Engineer: What surface does this nanobody cover on its target, a DUF1573 domain-containing protein from Flavobacteriaceae?

The target sequence is: MKTYISIIIFMLAGLGTITAQNAAKFEFKAEVIDYGDIQKGSDGTQIFTFKNIGDSPLIIENVYSSCGCTVPTWTKSAVAPGKSGEIKVKYDTDIVGPIRRTITIYSNADESPKAIKIKGRVMEPIN

The starting binder is: QVQLQESGGGLVQAGGSLRLSCAASGNVSSIRIMGWYRQAPGKEREFVAAIFRSGTPAYADSVKGRFTISRDNAKNTVYLQMNSLKPEDTAVYYCASNNGPYWGQGTQVTVSS

Folding the sequences together gives this model.
């Protein structure tokens, strides 16, 4: 009796509470990070911070960069609605010259794939 | 346009195991990720685990190392292997897809001490 009542109430509540649920949604603090002019061999790490402004947990499937010179790492756990996560990129600053790279994010968000970018310039050493 | 059917819930003693299944039908080509959520009485629904079509899994911290999600793409079915169950795991477990507004009907998991 009690178990059946609980199951029926739950099934009806489940059916009666079936609601449209918005997708997970990125809100990046910045979608482009500019290194500016940096020295060869300096720390190439930049952090893209995002908030999940959707109604579903935000889960990053994979992150790709436009070349092997840029190595992304990212929040692997689900990012709950209203919470924040990170995508860290490490540029190989032994490569002198302009920085212009696209980082592509595959996720369960409303916009997938999503692009974020780094730019700047690695300068020659000053003697 | 996607139908989700859960199975495999039940009563188990603490330390025991259960395996949940969720079969998807309908417009299954639109599903990018399938997952499990749970809701205990009086609590908000919380994320448990999800798996992308690629096979990449994601877990809530509270279940990592104890639960394993897997996917059979040919059968459009995901499985949640739940090991080392605790009374705190007692909840209704829902299957969901992130491409639709629908939840499955839920399956009760009860872990007795």
């Amino acid at each position: 009796m009690k178990t059946y009542i609980s199951i029926i109430i739950f099934m009806l509540a489940g059916l009666g509470t079936i609601t449209a649920q918005n997708a997970a949604k990125f809100e990046f603090k910045a979608e482009v990070i500019d290194y500016g002019d940096i020295q060869k061999g300096s720390d190439g790490t930049q952090i893209f911070t995002f908030k999940n402004i959707g109604d579903s947990p935000l889960i990053i499937e994979n992150v790709y960069s436009s070349c092997g010179c840029t190595v992304p790492t990212w929040t692997k756990s689900a990012v709950a609605p209203g919470k924040s996560g990170e995508i860290k990129v490490k540029y190989d600053t032994d490569i002198v010259g302009p920085i212009r790279r696209t980082i592509t994010i595959y996720s369960n968000a409303d916009e997938s794939p999503k692009a974020i970018k780094i730019k700047g310039r690695v300068m020659e050493p000053i003697n | 346009q996607v139908q989700l059917q859960e199975s495999g819930g039940g009563l188990v003693q603490a330390g025991g195991s259960l395996r949940l299944s969720c079969a998807a039908s309908g417009n299954v080509s639109s599903i990018r990720i399938m997952g499990w959520y749970r809701q205990a009485p009086g609590k908000e629904r919380e994320f448990v685990a999800a798996i992308f079509r690629s096979g990449t899994p994601a877990y809530a911290d509270s279940v990592k190392g104890r639960f394993t999600i897997s996917r059979d793409n040919a059968k459009n079915t995901v499985y949640l292997q739940m090991n080392s169950l605790k009374p705190e795991d007692t909840a209704v477990y829902y299957c969901a897809s992130n491409n639709g507004p629908y939840w499955g009907q839920g399956t009760q998991v009860t872990v007795s001490s």

Analyst: It covers a patch made mostly of loops. Binder Tyr37, Phe47, Phe52 and Ala58 lie over nonpolar residues, including target Pro57 and Ile59. Nearby, binder Ser54 hydrogen-bonds to target Glu61, and binder Ile33 rests against target Asn108. Numbering is sequential along each chain, without an antibody scheme. All structures and binding changes here are computed, not measured.

Engineer: Hypothetically, would I33L with P101T make binding worse or better?

Analyst: Better, by prediction. In CDR1, Leu33 keeps the packing on target Asn108, while in CDR3, Thr101 gives up proline's contact with target Ala20. The pose shifts: binder Thr56 meets target Glu61, and binder Asn99 hydrogen-bonds to the backbone and side chain of target Asn108. Neither replacement can take sole credit. This variant becomes the parent for what follows.

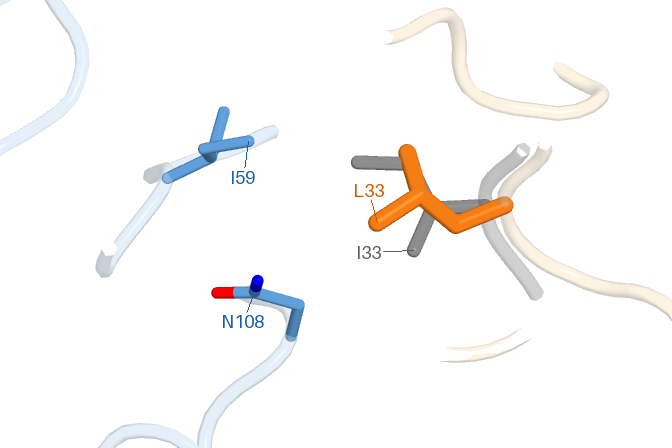
I33L near target Ile59 and Asn108, with the old side chain gray, the new one orange and target residues blue. The close-ups each come from a single predicted structure, whose polar contacts are dashed; the discussion ignores those that don't recur across predictions.

Engineer: If we make L33A, do we lose affinity?

Analyst: Yes, predicted affinity falls sharply, and no reliable pose emerges. Alanine is probably too short to fill leucine's place against target Asn108. Leu33 stays.

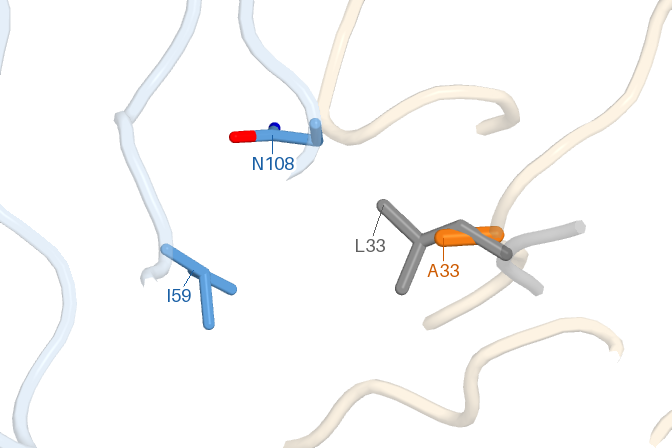
L33A near target Ile59 and Asn108.

Engineer: Does L33K with S54E leave binding unchanged?

Analyst: No, modelled binding drops steeply, with no dependable pose. Lysine puts a charge where leucine meets target Asn108, and glutamate in CDR2 may repel target Glu61, serine's hydrogen-bond partner. Either could be responsible.

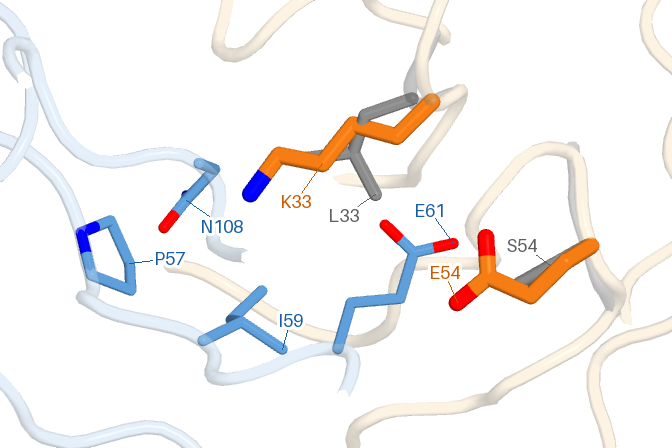
L33K and S54E laid onto the parent's pose, near target Pro57, Ile59, Glu61 and Asn108.

Engineer: Good or bad for binding: G100Q?

Analyst: Good, with a large predicted gain. Glycine at this CDR3 position has no lasting contact, whereas glutamine hydrogen-bonds to target Ser56. Its long, polar side chain plausibly gives the loop another anchor. This is the new parent.

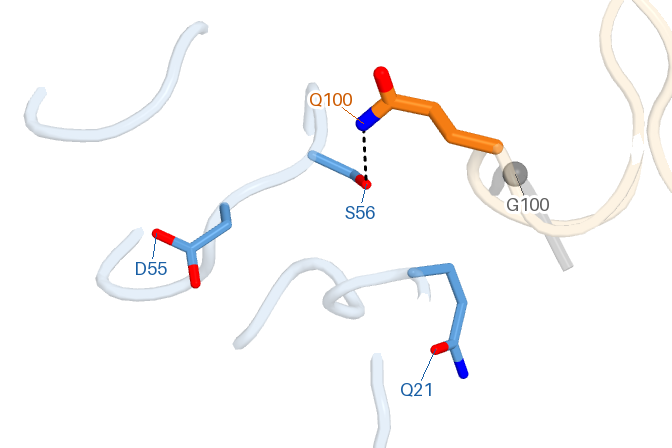
G100Q near target Gln21, Asp55 and Ser56.

Engineer: Say we engineer in A58V and N99Q. Gain, loss or no real change?

Analyst: A large computed loss, leaving the binder's placement uncertain. In the parent, Ala58 in CDR2 touches target Ile59, while Asn99 in CDR3 nestles among target Ala23, Ser56 and Asn108, hydrogen-bonding to the last. Glutamine's extra length may misplace the amide, though the replacements aren't separated here.

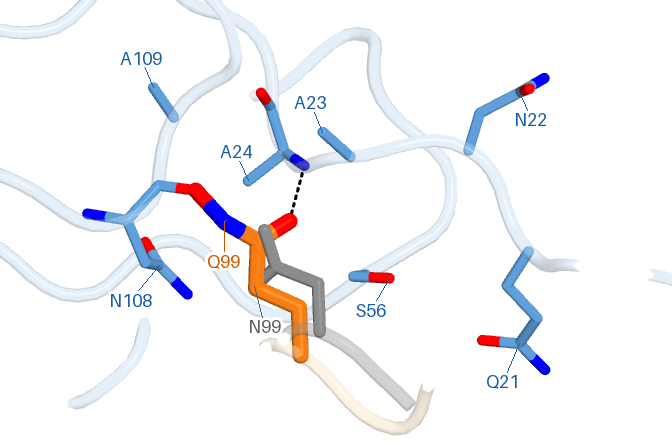
N99Q near target Ala23, Ser56 and Asn108.

Engineer: Would A58D with N99S make binding worse or better?

Analyst: Far worse in the prediction, with no convincing pose. Aspartate brings charge beside the hydrophobic target Ile59, and serine may be too short to reproduce asparagine's bonds to target Asn108.

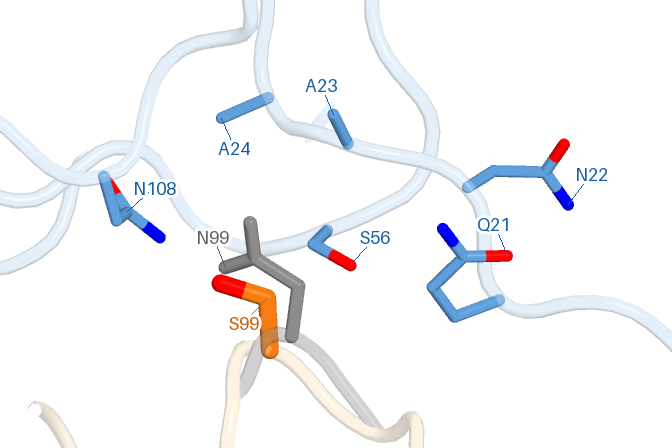
N99S laid onto the parent's pose, near target Ala23, Ser56 and Asn108.

Engineer: If we make T56V and T101E, do we lose affinity?

Analyst: No, we're predicted to gain it. In CDR2, valine trades threonine's hydroxyl for a methyl and still leans on target Glu61. Binder Thr101 only grazes target Gln21, and Glu101 has no stable partner. The contacts don't explain the gain, but both replacements pass into the new parent.

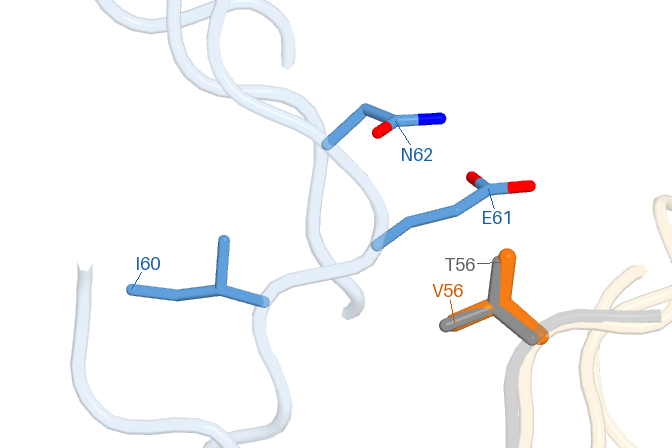
T56V near target Ile60, Glu61 and Asn62.

Engineer: Does A58V with Y59N leave binding unchanged?

Analyst: Yes, essentially, as modelled. Valine keeps target Ile59 and also reaches Ser77 and Ala78, which binder Tyr59 brushes and Asn59 doesn't. The effects may offset each other. Valine's acceptability here also casts suspicion on N99Q in the earlier pair. The parent stays.

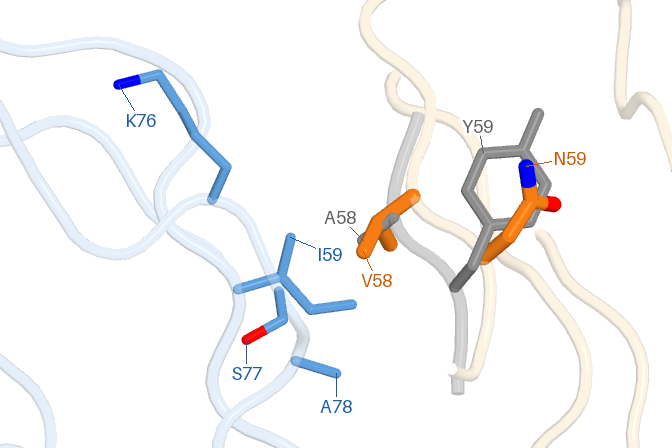
A58V and Y59N near target Ile59, Lys76, Ser77 and Ala78.

Engineer: Good or bad for binding: R32K with V56H?

Analyst: Bad, the prediction says. The parent's Arg32, in CDR1, forms a salt bridge with target Glu61 and a hydrogen bond to the backbone of target Ser107. Lysine keeps the charge but merely skims Ser107. Binder His56 retains the packing on Glu61 and adds a bond to its backbone, so a new hydrogen bond doesn't guarantee a net gain.

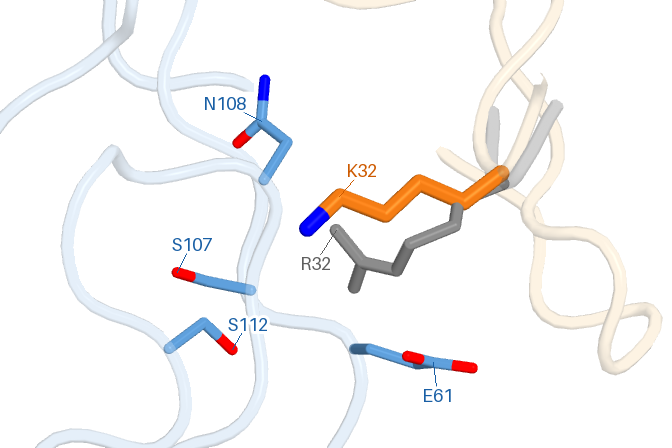
R32K near target Glu61, Ser107 and Asn108.

Engineer: Say we introduce F52N and N99H. Gain, loss or no real change?

Analyst: A heavy predicted loss, without a trustworthy pose. Phe52 in CDR2 spans target Ile59, Glu61, Ser107 and Asn108, a surface that small, polar asparagine is unlikely to cover. Histidine's ring may also fit poorly where binder Asn99 sits.

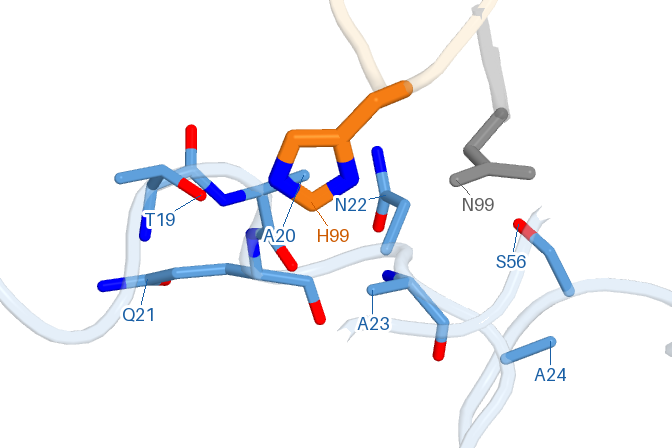
N99H laid onto the parent's pose, near target Asn22, Ala23, Ala24 and Ser56.

Engineer: Hypothetically, is binding worse or better with V56T and Q100G?

Analyst: Much worse, as computed. Threonine still contacts target Glu61, but glycine forfeits the hydrogen bond to target Ser56. Given the effect of G100Q alone, losing glutamine probably explains much of this.

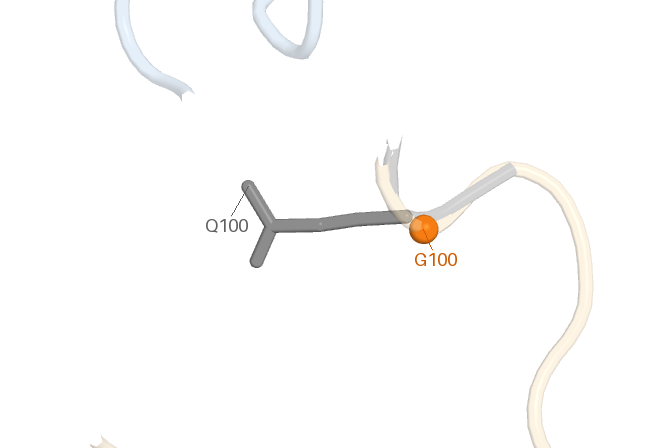
Q100G, with the parent laid onto the variant's pose.

Engineer: If we make Y59E, do we lose affinity?

Analyst: No, expected affinity is about the same. Both side chains at this CDR2 position only brush target Ser77 and Ala78, which suggests a peripheral site that tolerates charge. The parent keeps Tyr59.

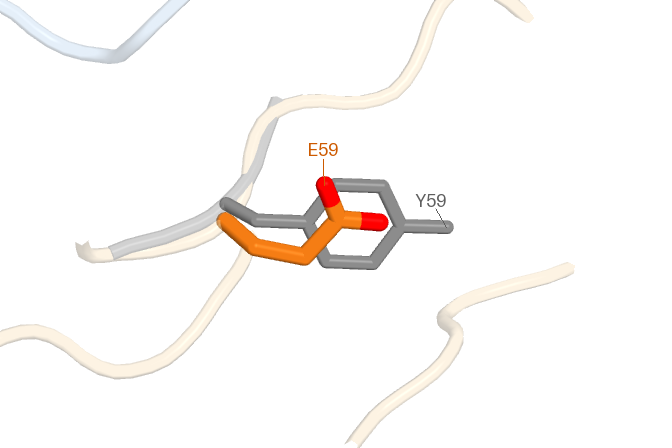
Y59E on the binder.

Engineer: Does S54I with N99D leave binding unchanged?

Analyst: No, predicted binding goes down a long way. Isoleucine touches target Glu61 but lacks serine's hydrogen bond. Aspartate keeps asparagine's packing and a bond to target Asn108, and adds a backbone hydrogen bond with target Ser56, but loses the bond to Asn108's backbone. Both replacements remove side-chain hydrogen-bond donors, which may be the cost.

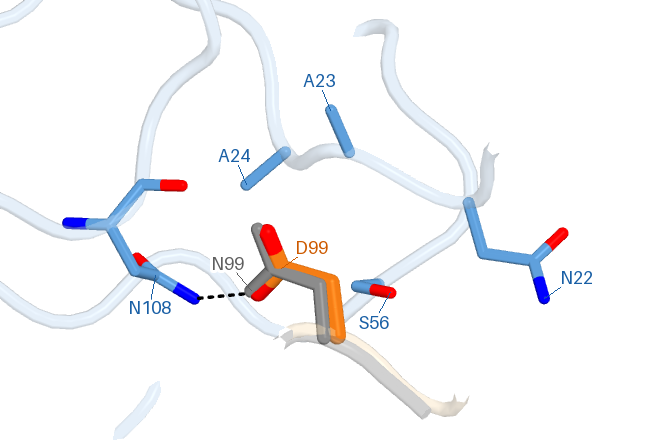
N99D near target Ala23, Ser56 and Asn108.

Engineer: Good or bad for binding: F52R with Y59H?

Analyst: Very bad, by prediction, and the pose is unresolved. Arginine puts a flexible, charged chain where phenylalanine covers target Ile59 and its neighbours. Binder position 59 makes little contact and tolerates other residues, so F52R is the likelier cause.

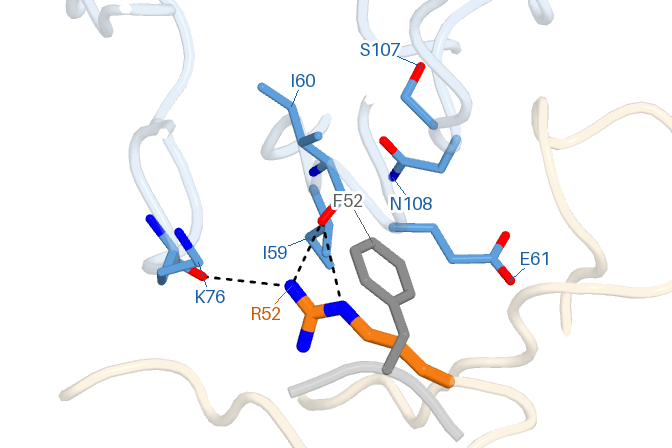
F52R near target Ile59, Glu61, Ser107 and Asn108.

Engineer: Say we build in F52M and Y59V. Gain, loss or no real change?

Analyst: A large modelled loss. Of phenylalanine's target contacts, methionine retains only Glu61, and Val59 loses tyrosine's faint touch. Binder Phe47 also leaves target Ile59, although binder Ala58 picks up target Ala78. Hydrophobicity alone may not substitute for a flat ring.

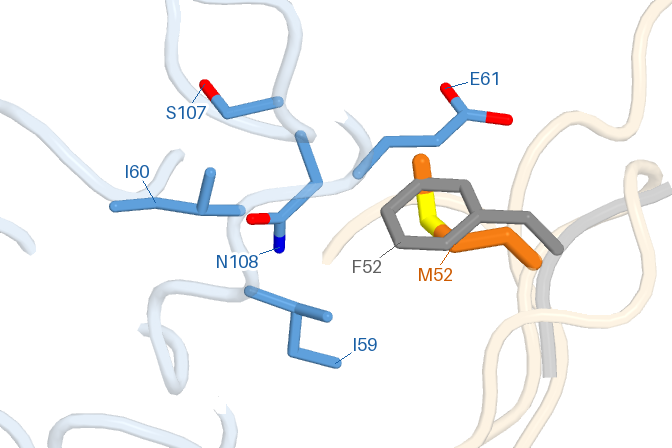
F52M near target Ile59, Glu61, Ser107 and Asn108.

Engineer: Would R32K with L33F make binding worse or better?

Analyst: Far worse, as predicted. Lysine loses arginine's links to target Glu61 and Ser107. Phenylalanine reaches target Ile59 as well as Asn108, but its bulk may crowd the site. Their shares of the loss are unclear.

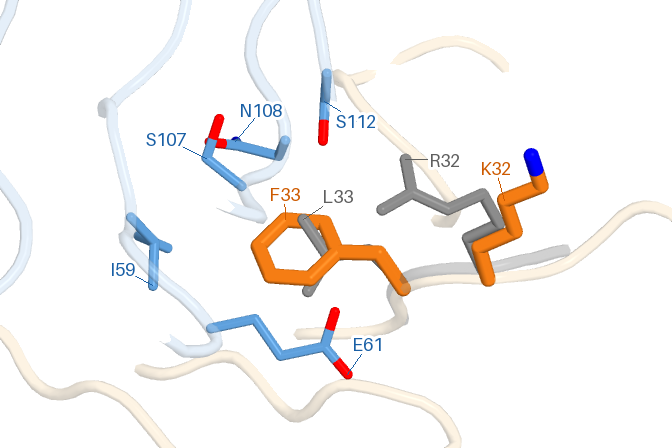
L33F and R32K near target Ile59, Glu61, Ser107 and Asn108.

Engineer: If we make R32G and A58G, do we lose affinity?

Analyst: No, computed affinity roughly holds. Arginine's salt bridge and hydrogen bond vanish, Gly58 scarcely reaches target Ile59, and binder Phe47 loses it. However, binder Tyr59 gains a backbone-to-backbone hydrogen bond with target Ala78, which may compensate. Arg32 is thus dispensable in this setting, and its lost contacts may not fully explain the lysine variants. The parent stays.

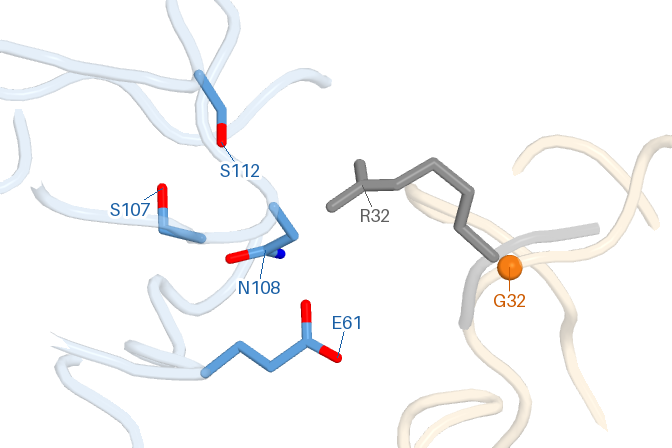
R32G near target Glu61, Ser107 and Asn108.

Engineer: Does R32S with N99K leave binding unchanged?

Analyst: No, predicted binding plunges. Neither new residue holds a contact, so the bonds from these positions to target Glu61, Ser107 and Asn108 disappear. Since the binder can sometimes spare Arg32, losing Asn99 plausibly matters more.

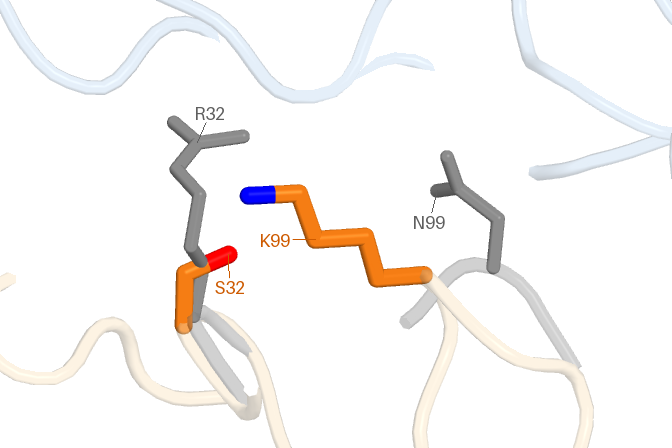
N99K and R32S, with the parent laid onto the variant's pose.

Engineer: Good or bad for binding: L33A with V56W?

Analyst: Very bad in the prediction, with no credible pose. L33A already does this alone in an earlier parent, presumably by removing packing against target Asn108. That obscures whether bulky tryptophan can take valine's place beside target Glu61.

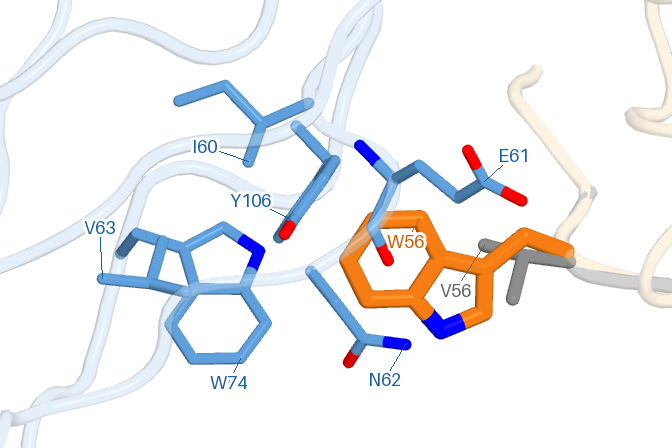
V56W laid onto the parent's pose, near target Ile60, Glu61, Asn62 and Trp74.

Engineer: Which design comes out best overall?

Analyst: The one carrying I33L, T56V, G100Q and P101E relative to the start. It has a confidently modelled interface and far better predicted binding.

Its sequence is: QVQLQESGGGLVQAGGSLRLSCAASGNVSSIRLMGWYRQAPGKEREFVAAIFRSGVPAYADSVKGRFTISRDNAKNTVYLQMNSLKPEDTAVYYCASNNQEYWGQGTQVTVSS

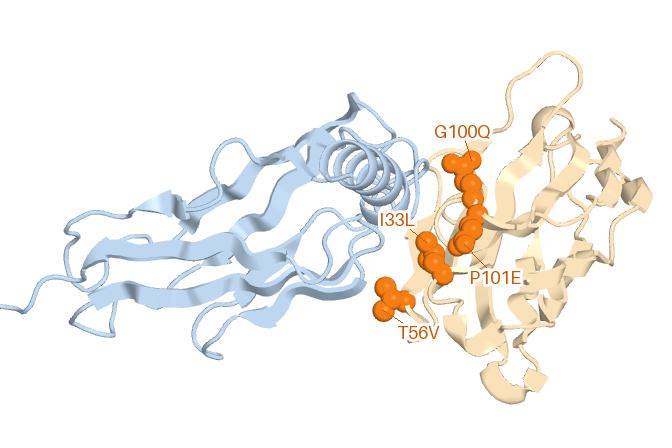
The final complex, with the target pale blue, the binder pale orange and side chains that differ from the start as orange spheres.

Engineer: What does this target want from a binder?

Analyst: The predictions favor hydrophobic packing bordered by neutral hydrogen-bonding side chains. Single replacements give the clearest evidence: a leucine-sized residue at binder position 33 against target Asn108, and glutamine at 100 reaching target Ser56. Paired replacements suggest keeping the binder's aromatic Phe52 over target Ile59, its Asn99 amide on target Asn108, and its Ser54 hydroxyl on target Glu61. Framework Tyr37 and Phe47 cover target Pro57 but are never varied.

Binder Val56 and Glu101 are favored as a pair, positions 58 and 59 accept some variation, and Arg32 can give way to glycine alongside A58G. The predictions argue against shrinking Leu33 or Gln100 and, less directly, against replacing Phe52 or Asn99 even with similar residues, using lysine at 32, or putting charge at 33, 54 or 58.